Q: The target is the CbiT subunit of a bacterial precorrin-6Y C5,15-methyltransferase (decarboxylating): MRALTLGRLAPAPGELLWDVGAGSGSIGIEWMRAHPSCQAIAIESHAERQRFIEHNRDALGVPGLQLVAGRAPDALARLTAPDAIFIGGGASAPGVLDACWSALKPGGRLVANAVTLQGELALAAWRDAHGGTLTRVSLAHAEPLGRFDTWRQPLPVTLYDVRKPDPAATAFTDLA

The starting binder is a nanobody: EVQLVESGGGLVQAGGSLRLSCVASGITSGLKSMAWYRQPPGNERDWVATIFGGLTFYADSVKGRFTVSRDNAKNTLYLQMNSLEPEDTATYYCWDSVREIWGQGTLVTVSS

The predicted pose of the binder on its target:
Amino acid sequence: MRALTLGRLAPAPGELLWDVGAGSGSIGIEWMRAHPSCQAIAIESHAERQRFIEHNRDALGVPGLQLVAGRAPDALARLTAPDAIFIGGGASAPGVLDACWSALKPGGRLVANAVTLQGELALAAWRDAHGGTLTRVSLAHAEPLGRFDTWRQPLPVTLYDVRKPDPAATAFTDLA
Amino acid sequence: EVQLVESGGGLVQAGGSLRLSCVASGITSGLKSMAWYRQPPGNERDWVATIFGGLTFYADSVKGRFTVSRDNAKNTLYLQMNSLEPEDTATYYCWDSVREIWGQGTLVTVSS
Repeated sequence: MRALTLGRLAPAPGELLWDVGAGSGSIGIEWMRAHPSCQAIAIESHAERQRFIEHNRDALGVPGLQLVAGRAPDALARLTAPDAIFIGGGASAPGVLDACWSALKPGGRLVANAVTLQGELALAAWRDAHGGTLTRVSLAHAEPLGRFDTWRQPLPVTLYDVRKPDPAATAFTDLA
Repeated sequence: EVQLVESGGGLVQAGGSLRLSCVASGITSGLKSMAWYRQPPGNERDWVATIFGGLTFYADSVKGRFTVSRDNAKNTLYLQMNSLEPEDTATYYCWDSVREIWGQGTLVTVSS
């Protein structure tokens, strides 16, 4: 799941990522490890997860990962505008998608994951308005069940990715 | 019909300040998601700043020098430009992201 998410984010040298609802900080950390000049801001509201992010950035050699303790959208105030955004959770929370979209630089990428029906509905509605791709990912691992084998089926993940249009681009779409 | 009209452009010396205005007419619901863009002579139109609700965001080249704000009572978007440099010379446009409309632009010239 992480590799697919990073592939859609497409880290490039010098670019800034917002890792919104960062959890363990894994996406922000992997983004920064893609190139020494890649920068990331992790936004996380849970104190325990914040401590985990701080530990992981130091242990994995990306001490420059900025942590913002707070809940989107309010915690996004005054942050540097990003080239890419990942929303790892809470896409259905009021104002989160709108605030992230407004902050995203024109031409930037937004990638979001959801495991809840409410999150999936919010992403599907966003896609209807803004385009992009929905992908549902379900993985099952074979594991022992007594003398037999069975499938372990984690929750499916809905992956959404979209590029924000740049209204200043030279292409005109004045088709009726 | 909604129209956007920019004003406040002109000639200013390097290091100077200028305040641009963008007045929206034909609006009944206020300004929600607005942006400033600029087009330097002979170049592409570039993003400068965005305002969404109480949130403001800036291009790296103007951060700390420019401030976007709005007055919903007057349906007016502002761009306060401080510490102007010759590279800031451009036609400045306001953009309404919700309605997807441009203003006509106002020229800013920064001389050294």

Where do they meet?

A: All structures and binding effects here are computed, not measured. Numbering is sequential along each chain, not by an antibody scheme.

The binder's CDR2 lies against a partly helical patch that includes target Trp18, Ala77, Asp98, Ala99, Ser102 and Ala103. Its framework and CDR3 meet target loops around Pro106 and Pro167.

Q: After Thr56 to Ser together with Ser97 to Glu, does the nanobody bind more or less avidly?

A: More avidly, the predictions suggest. In CDR3, Ser97 has no stable contact, whereas Glu97 forms a salt bridge with target Lys164. In CDR2, Thr56 grazes target Arg78, and Ser56 makes no lasting contact. The charge pair is the likelier cause, though this mutant alone cannot separate the replacements. Both enter the template, the best design so far, on which each mutant is built.

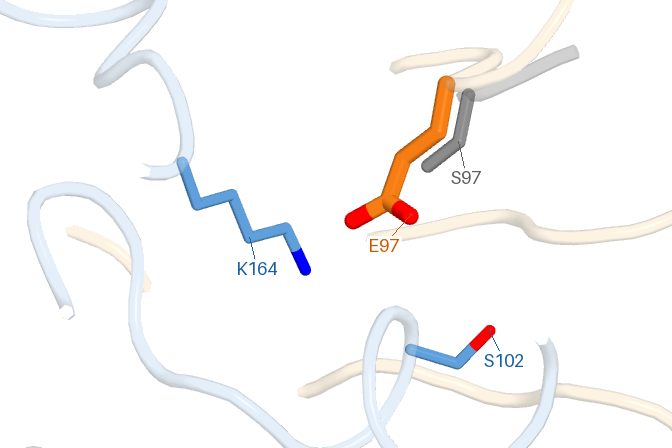
Ser97 to Glu, with the old side chain gray, the new one orange, and target Ser102 and Lys164 blue. Only one of the repeated predictions is pictured each time, with dashes for its possible hydrogen bonds; the text counts only contacts that most of the models share.

Q: I'm tempted to drop Phe57 to Tyr. Would I miss a better binder?

A: No, drop it; predicted binding declines. Phe57 in CDR2 rests against target Trp18 and Ala103. Tyrosine keeps both, reaches target Ala81 and hydrogen-bonds to the backbone of target Leu76. Those additions don't explain the decline, though the bond may not repay the cost of stripping water from the hydroxyl.

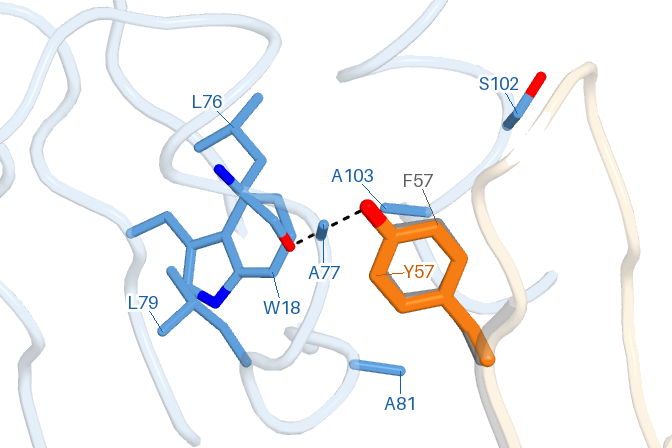
Phe57 to Tyr, beside target Trp18, Leu76, Ala81 and Ala103.

Q: In which direction does Phe52 to Tyr push binding?

A: Upward, by prediction. Both rings at this CDR2 position lie against target Asp98, Ala99 and Ser102, so the contacts leave the gain unexplained. A hydroxyl may simply suit this partly polar surface. Tyr52 joins the template.

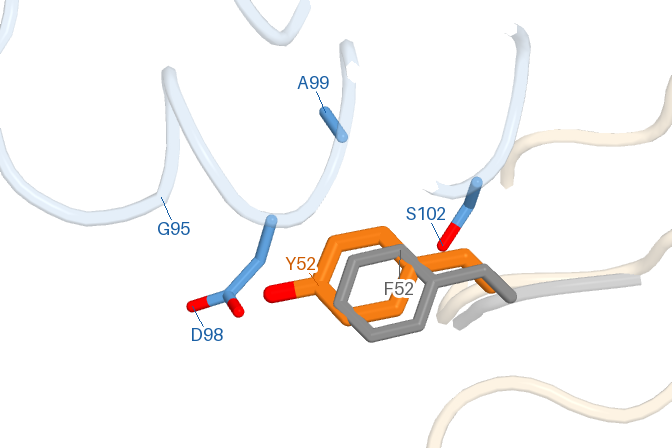
Phe52 to Tyr, with target Asp98, Ala99 and Ser102.

Q: Would you expect Tyr52 to Met to help the binder engage?

A: No, I'd expect it to hinder engagement. Methionine retains tyrosine's partners, and binder Phe57 picks up target Ser102. A flexible chain probably covers this helix less well than a flat, rigid ring. Tyr52 stays.

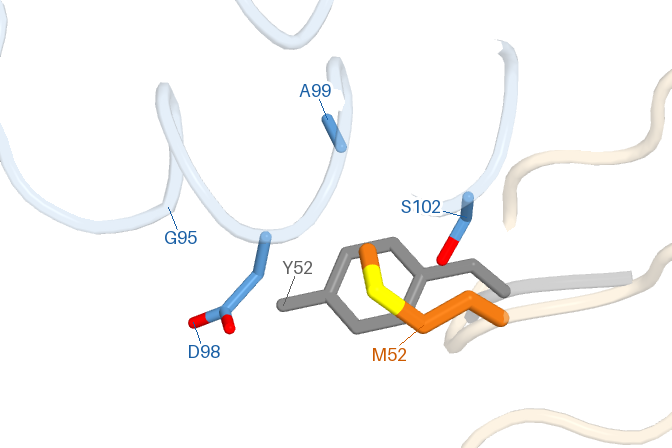
Tyr52 to Met, near target Asp98, Ala99 and Ser102.

Q: Predict the effect of Phe57 to Ile on complex formation.

A: It is predicted to be strongly disfavoured. Isoleucine keeps target Ala103 and gains Ala81, but loses Trp18. Elsewhere, binder Leu55 gains target Ala103, while binder Tyr37 loses target Pro106. A shorter, branched side chain seems a poor substitute for a ring that reaches the target's tryptophan.

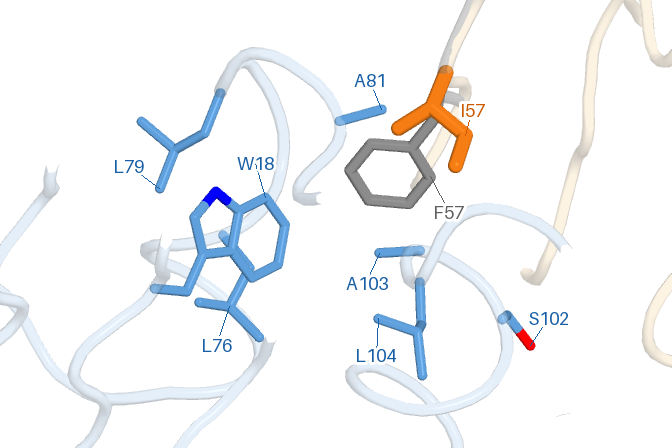
Phe57 to Ile, with target Trp18, Ala81 and Ala103.

Q: I wonder how changing Ser56 back to Thr affects recognition.

A: Predicted recognition is essentially the same. Threonine restores the glancing contact with target Arg78 that serine lacks, to no evident benefit. This points to Glu97 as the source of the gain when the two were introduced together. The template keeps Ser56.

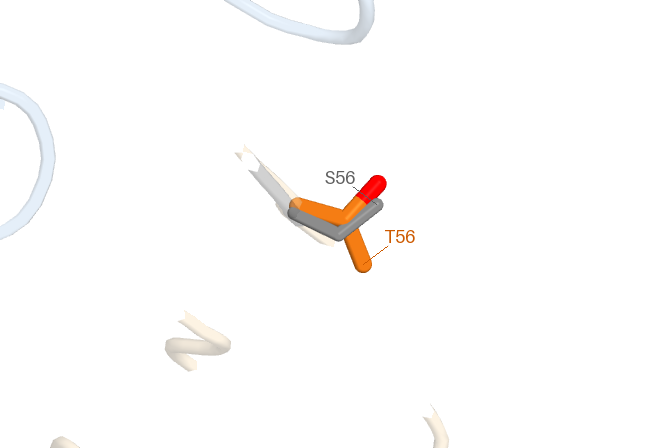
Ser56 to Thr, with no target residue near enough to draw.

Q: After Thr50 to Tyr, does the nanobody bind more or less avidly?

A: Far less avidly, according to the modelling. Thr50 in CDR2 sits against target Ser102, but with tyrosine there is no reliable bound arrangement from which to read contacts. There may be too little room for a ring.

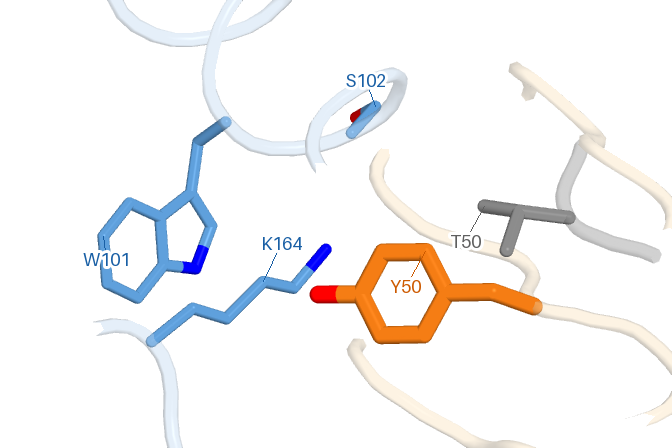
Thr50 to Tyr, near target Trp101, Ser102 and Lys164.

Q: Would skipping the mutant that pairs Ser33 to Ala with Leu55 to Phe mean missing a better binder?

A: No, its computed binding is weaker. Ser33 in CDR1 hydrogen-bonds to target Ser102 in the template, and alanine, lacking the hydroxyl, only brushes it. Leu55 in CDR2 touches target Ala77, while phenylalanine also spreads over target Pro73, Asp74 and Ala99. Binder Phe57 gains target Ser102 too. The lost bond, the bulkier ring or both could be responsible, and neither replacement is kept.

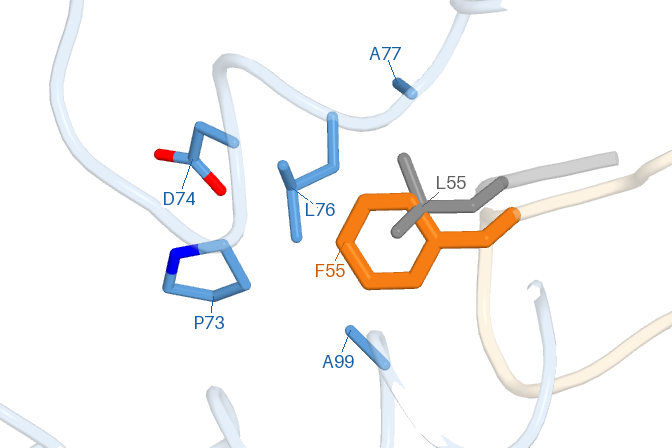
Leu55 to Phe, with target Pro73, Asp74, Ala77 and Ala99.

Q: Which way does Tyr52 to Lys push binding?

A: Sharply downward, in the prediction. Tyrosine covers target Asp98, Ala99 and Ser102, whereas the lysine mutant cannot be placed on the target with confidence. Lysine could in principle pair with that aspartate, but a complementary charge apparently cannot stand in for the ring.

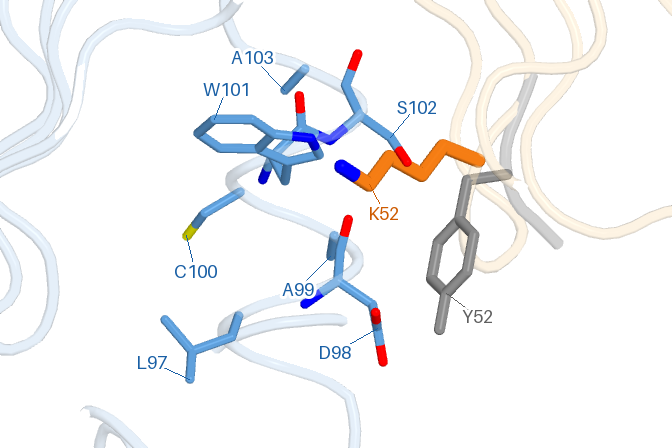
Tyr52 to Lys, overlaid on the template's pose, with target Asp98, Ala99 and Ser102.

Q: Would you expect Ser33 to Ala plus Tyr52 to Trp to help engagement?

A: No, modelled engagement seems unaffected. Ala33 again gives up the hydrogen bond to target Ser102. Trp52 keeps tyrosine's partners and adds target Gly95, while binder Phe57 gains target Ser102. The replacements may each be neutral, or they may cancel out. The template retains Ser33 and Tyr52.

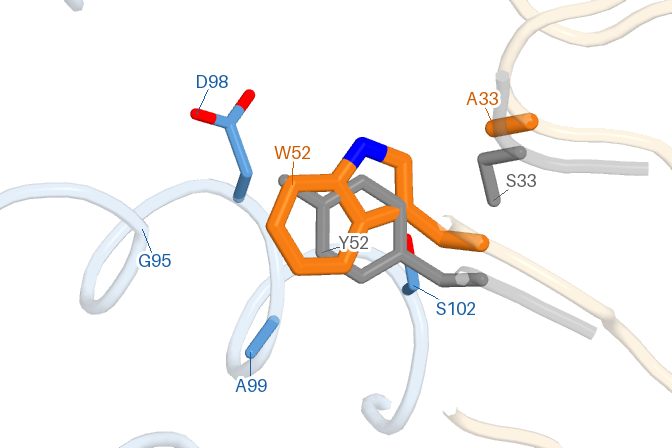
Tyr52 to Trp and Ser33 to Ala, with target Gly95, Asp98, Ala99 and Ser102.

Q: What do you predict for complex formation with Leu55 to Tyr?

A: It is predicted to be heavily disfavoured. Tyrosine keeps leucine's contact with target Ala77, adds Pro73 and Asp74, and hydrogen-bonds to that aspartate. Binder Phe57 also gains target Ser102. The contacts don't account for the loss; perhaps the ring fits awkwardly or displaces water that the aspartate holds tightly.

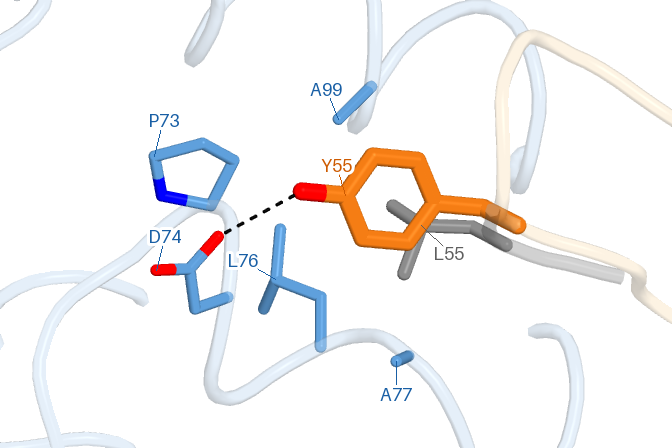
Leu55 to Tyr, beside target Pro73, Asp74 and Ala77.

Q: Could you help me understand what Leu55 to Gln does to recognition?

A: Predicted recognition suffers badly. Glutamine touches target Ala77 as leucine does, and binder Phe57 gains target Ala81. With so little change in contacts, chemistry is the likely cause: a polar amide is a poorer partner than leucine for alanine's methyl group.

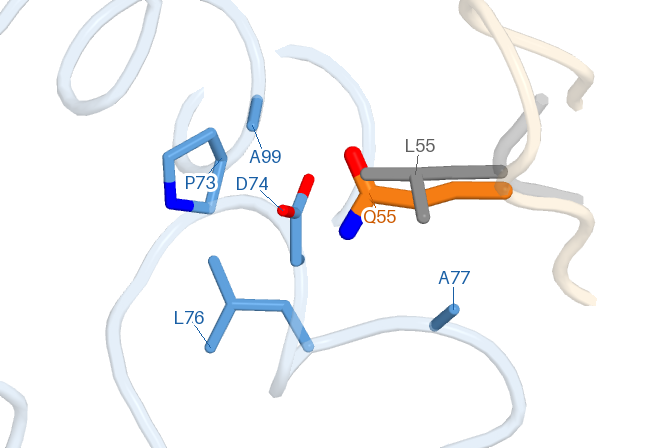
Leu55 to Gln, near target Pro73, Asp74 and Ala77.

Q: With Thr50 to Arg, is binding more or less avid?

A: Much less avid, as computed. Threonine fits against target Ser102, while arginine yields no trustworthy model of the complex. Tyrosine and arginine differ in chemistry but are both large, which suggests that space is limiting here.

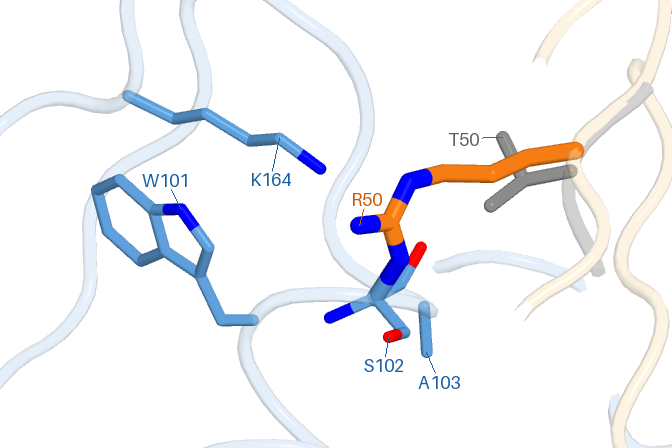
Thr50 to Arg, with target Trp101, Ser102, Ala103 and Lys164.

Q: I'm tempted to leave out Phe57 to Trp. Would I miss a better binder?

A: Yes, keep it; it is predicted to bind better. Tryptophan preserves the contacts with target Trp18 and Ala103, extends to Ala99 and Ser102, and hydrogen-bonds to the backbone of target Leu76. Binder Leu55 also gains target Pro73. Tyrosine bonds to that backbone too yet fares worse, so the benefit plausibly comes from the broader ring or a better-placed donor. Trp57 enters the template.

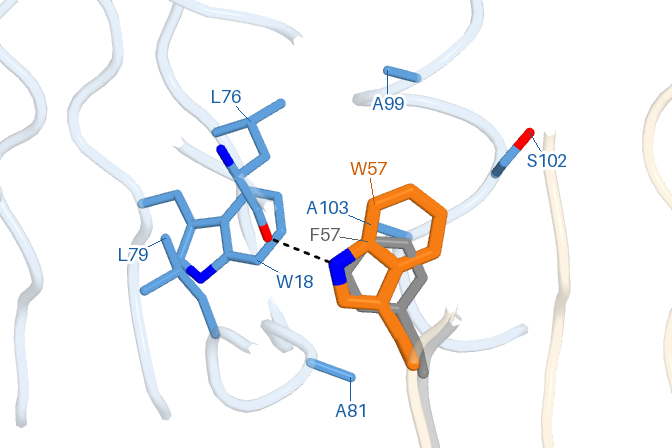
Phe57 to Trp, among target Trp18, Leu76, Ala99, Ser102 and Ala103.

Q: In which direction does Leu55 to Arg move binding?

A: Steeply downward, the modelling indicates. Like leucine, arginine lies against target Pro73 and Ala77, and it adds a hydrogen bond to that proline's backbone and a salt bridge with target Asp74. These contacts don't explain the fall, but partly burying charged groups may cost more than pairing them returns. Leu55 stays.

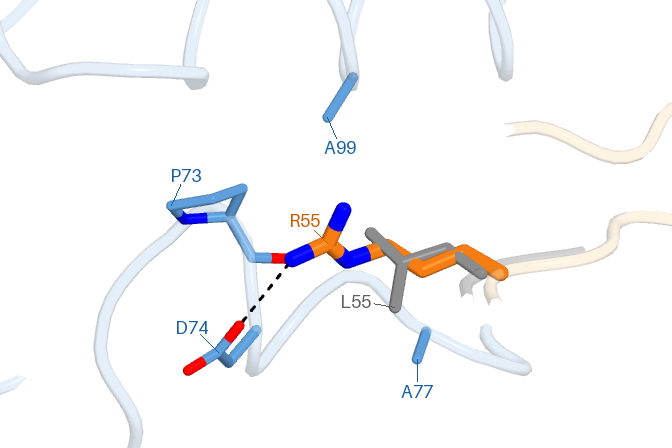
Leu55 to Arg, with target Pro73, Asp74 and Ala77.

Q: Which design is best overall?

A: The one carrying Phe52 to Tyr, Thr56 to Ser, Phe57 to Trp and Ser97 to Glu: EVQLVESGGGLVQAGGSLRLSCVASGITSGLKSMAWYRQPPGNERDWVATIYGGLSWYADSVKGRFTVSRDNAKNTLYLQMNSLEPEDTATYYCWDEVREIWGQGTLVTVSS

It is predicted to bind far better than the starting nanobody, and its interface is modelled with confidence.

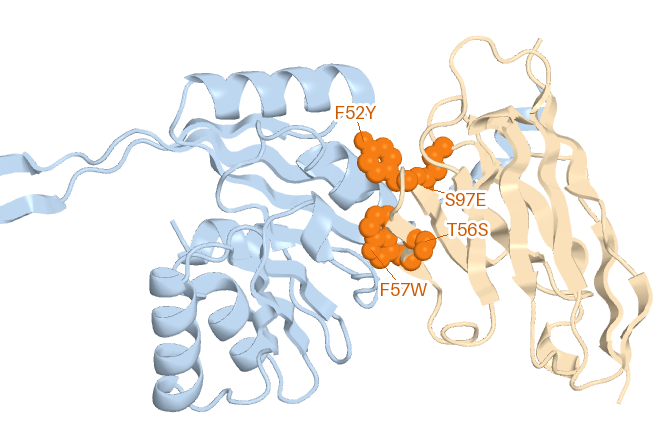
The whole complex, with the target pale blue, the binder pale orange and the side chains that differ from the start as orange spheres.

Q: What does this target want from a binder?

A: The predictions favour aromatic rings at two CDR2 positions. At 57, tryptophan does best, spanning target Trp18 and the helix bearing Ala103. At 52, tyrosine suits the surface around target Asp98, and tryptophan looks comparable, though it is assessed only alongside Ala33. They also favour compact threonine at 50, nonpolar leucine at 55, and glutamate at 97 facing target Lys164. Position 56 accepts serine or threonine.

Around these, binder Ser33 and Lys63 hydrogen-bond to target Ser102 and Thr80, respectively, while binder Tyr37, Arg45, Trp47, Trp95 and Trp102 cover the loops around target Pro106 and Pro167. Their individual contributions are untested.

The predictions argue against bulky residues at 50, methionine or lysine at 52, isoleucine or tyrosine at 57, and polar, charged or possibly any aromatic residues at 55, even where these offer an extra hydrogen bond or salt bridge.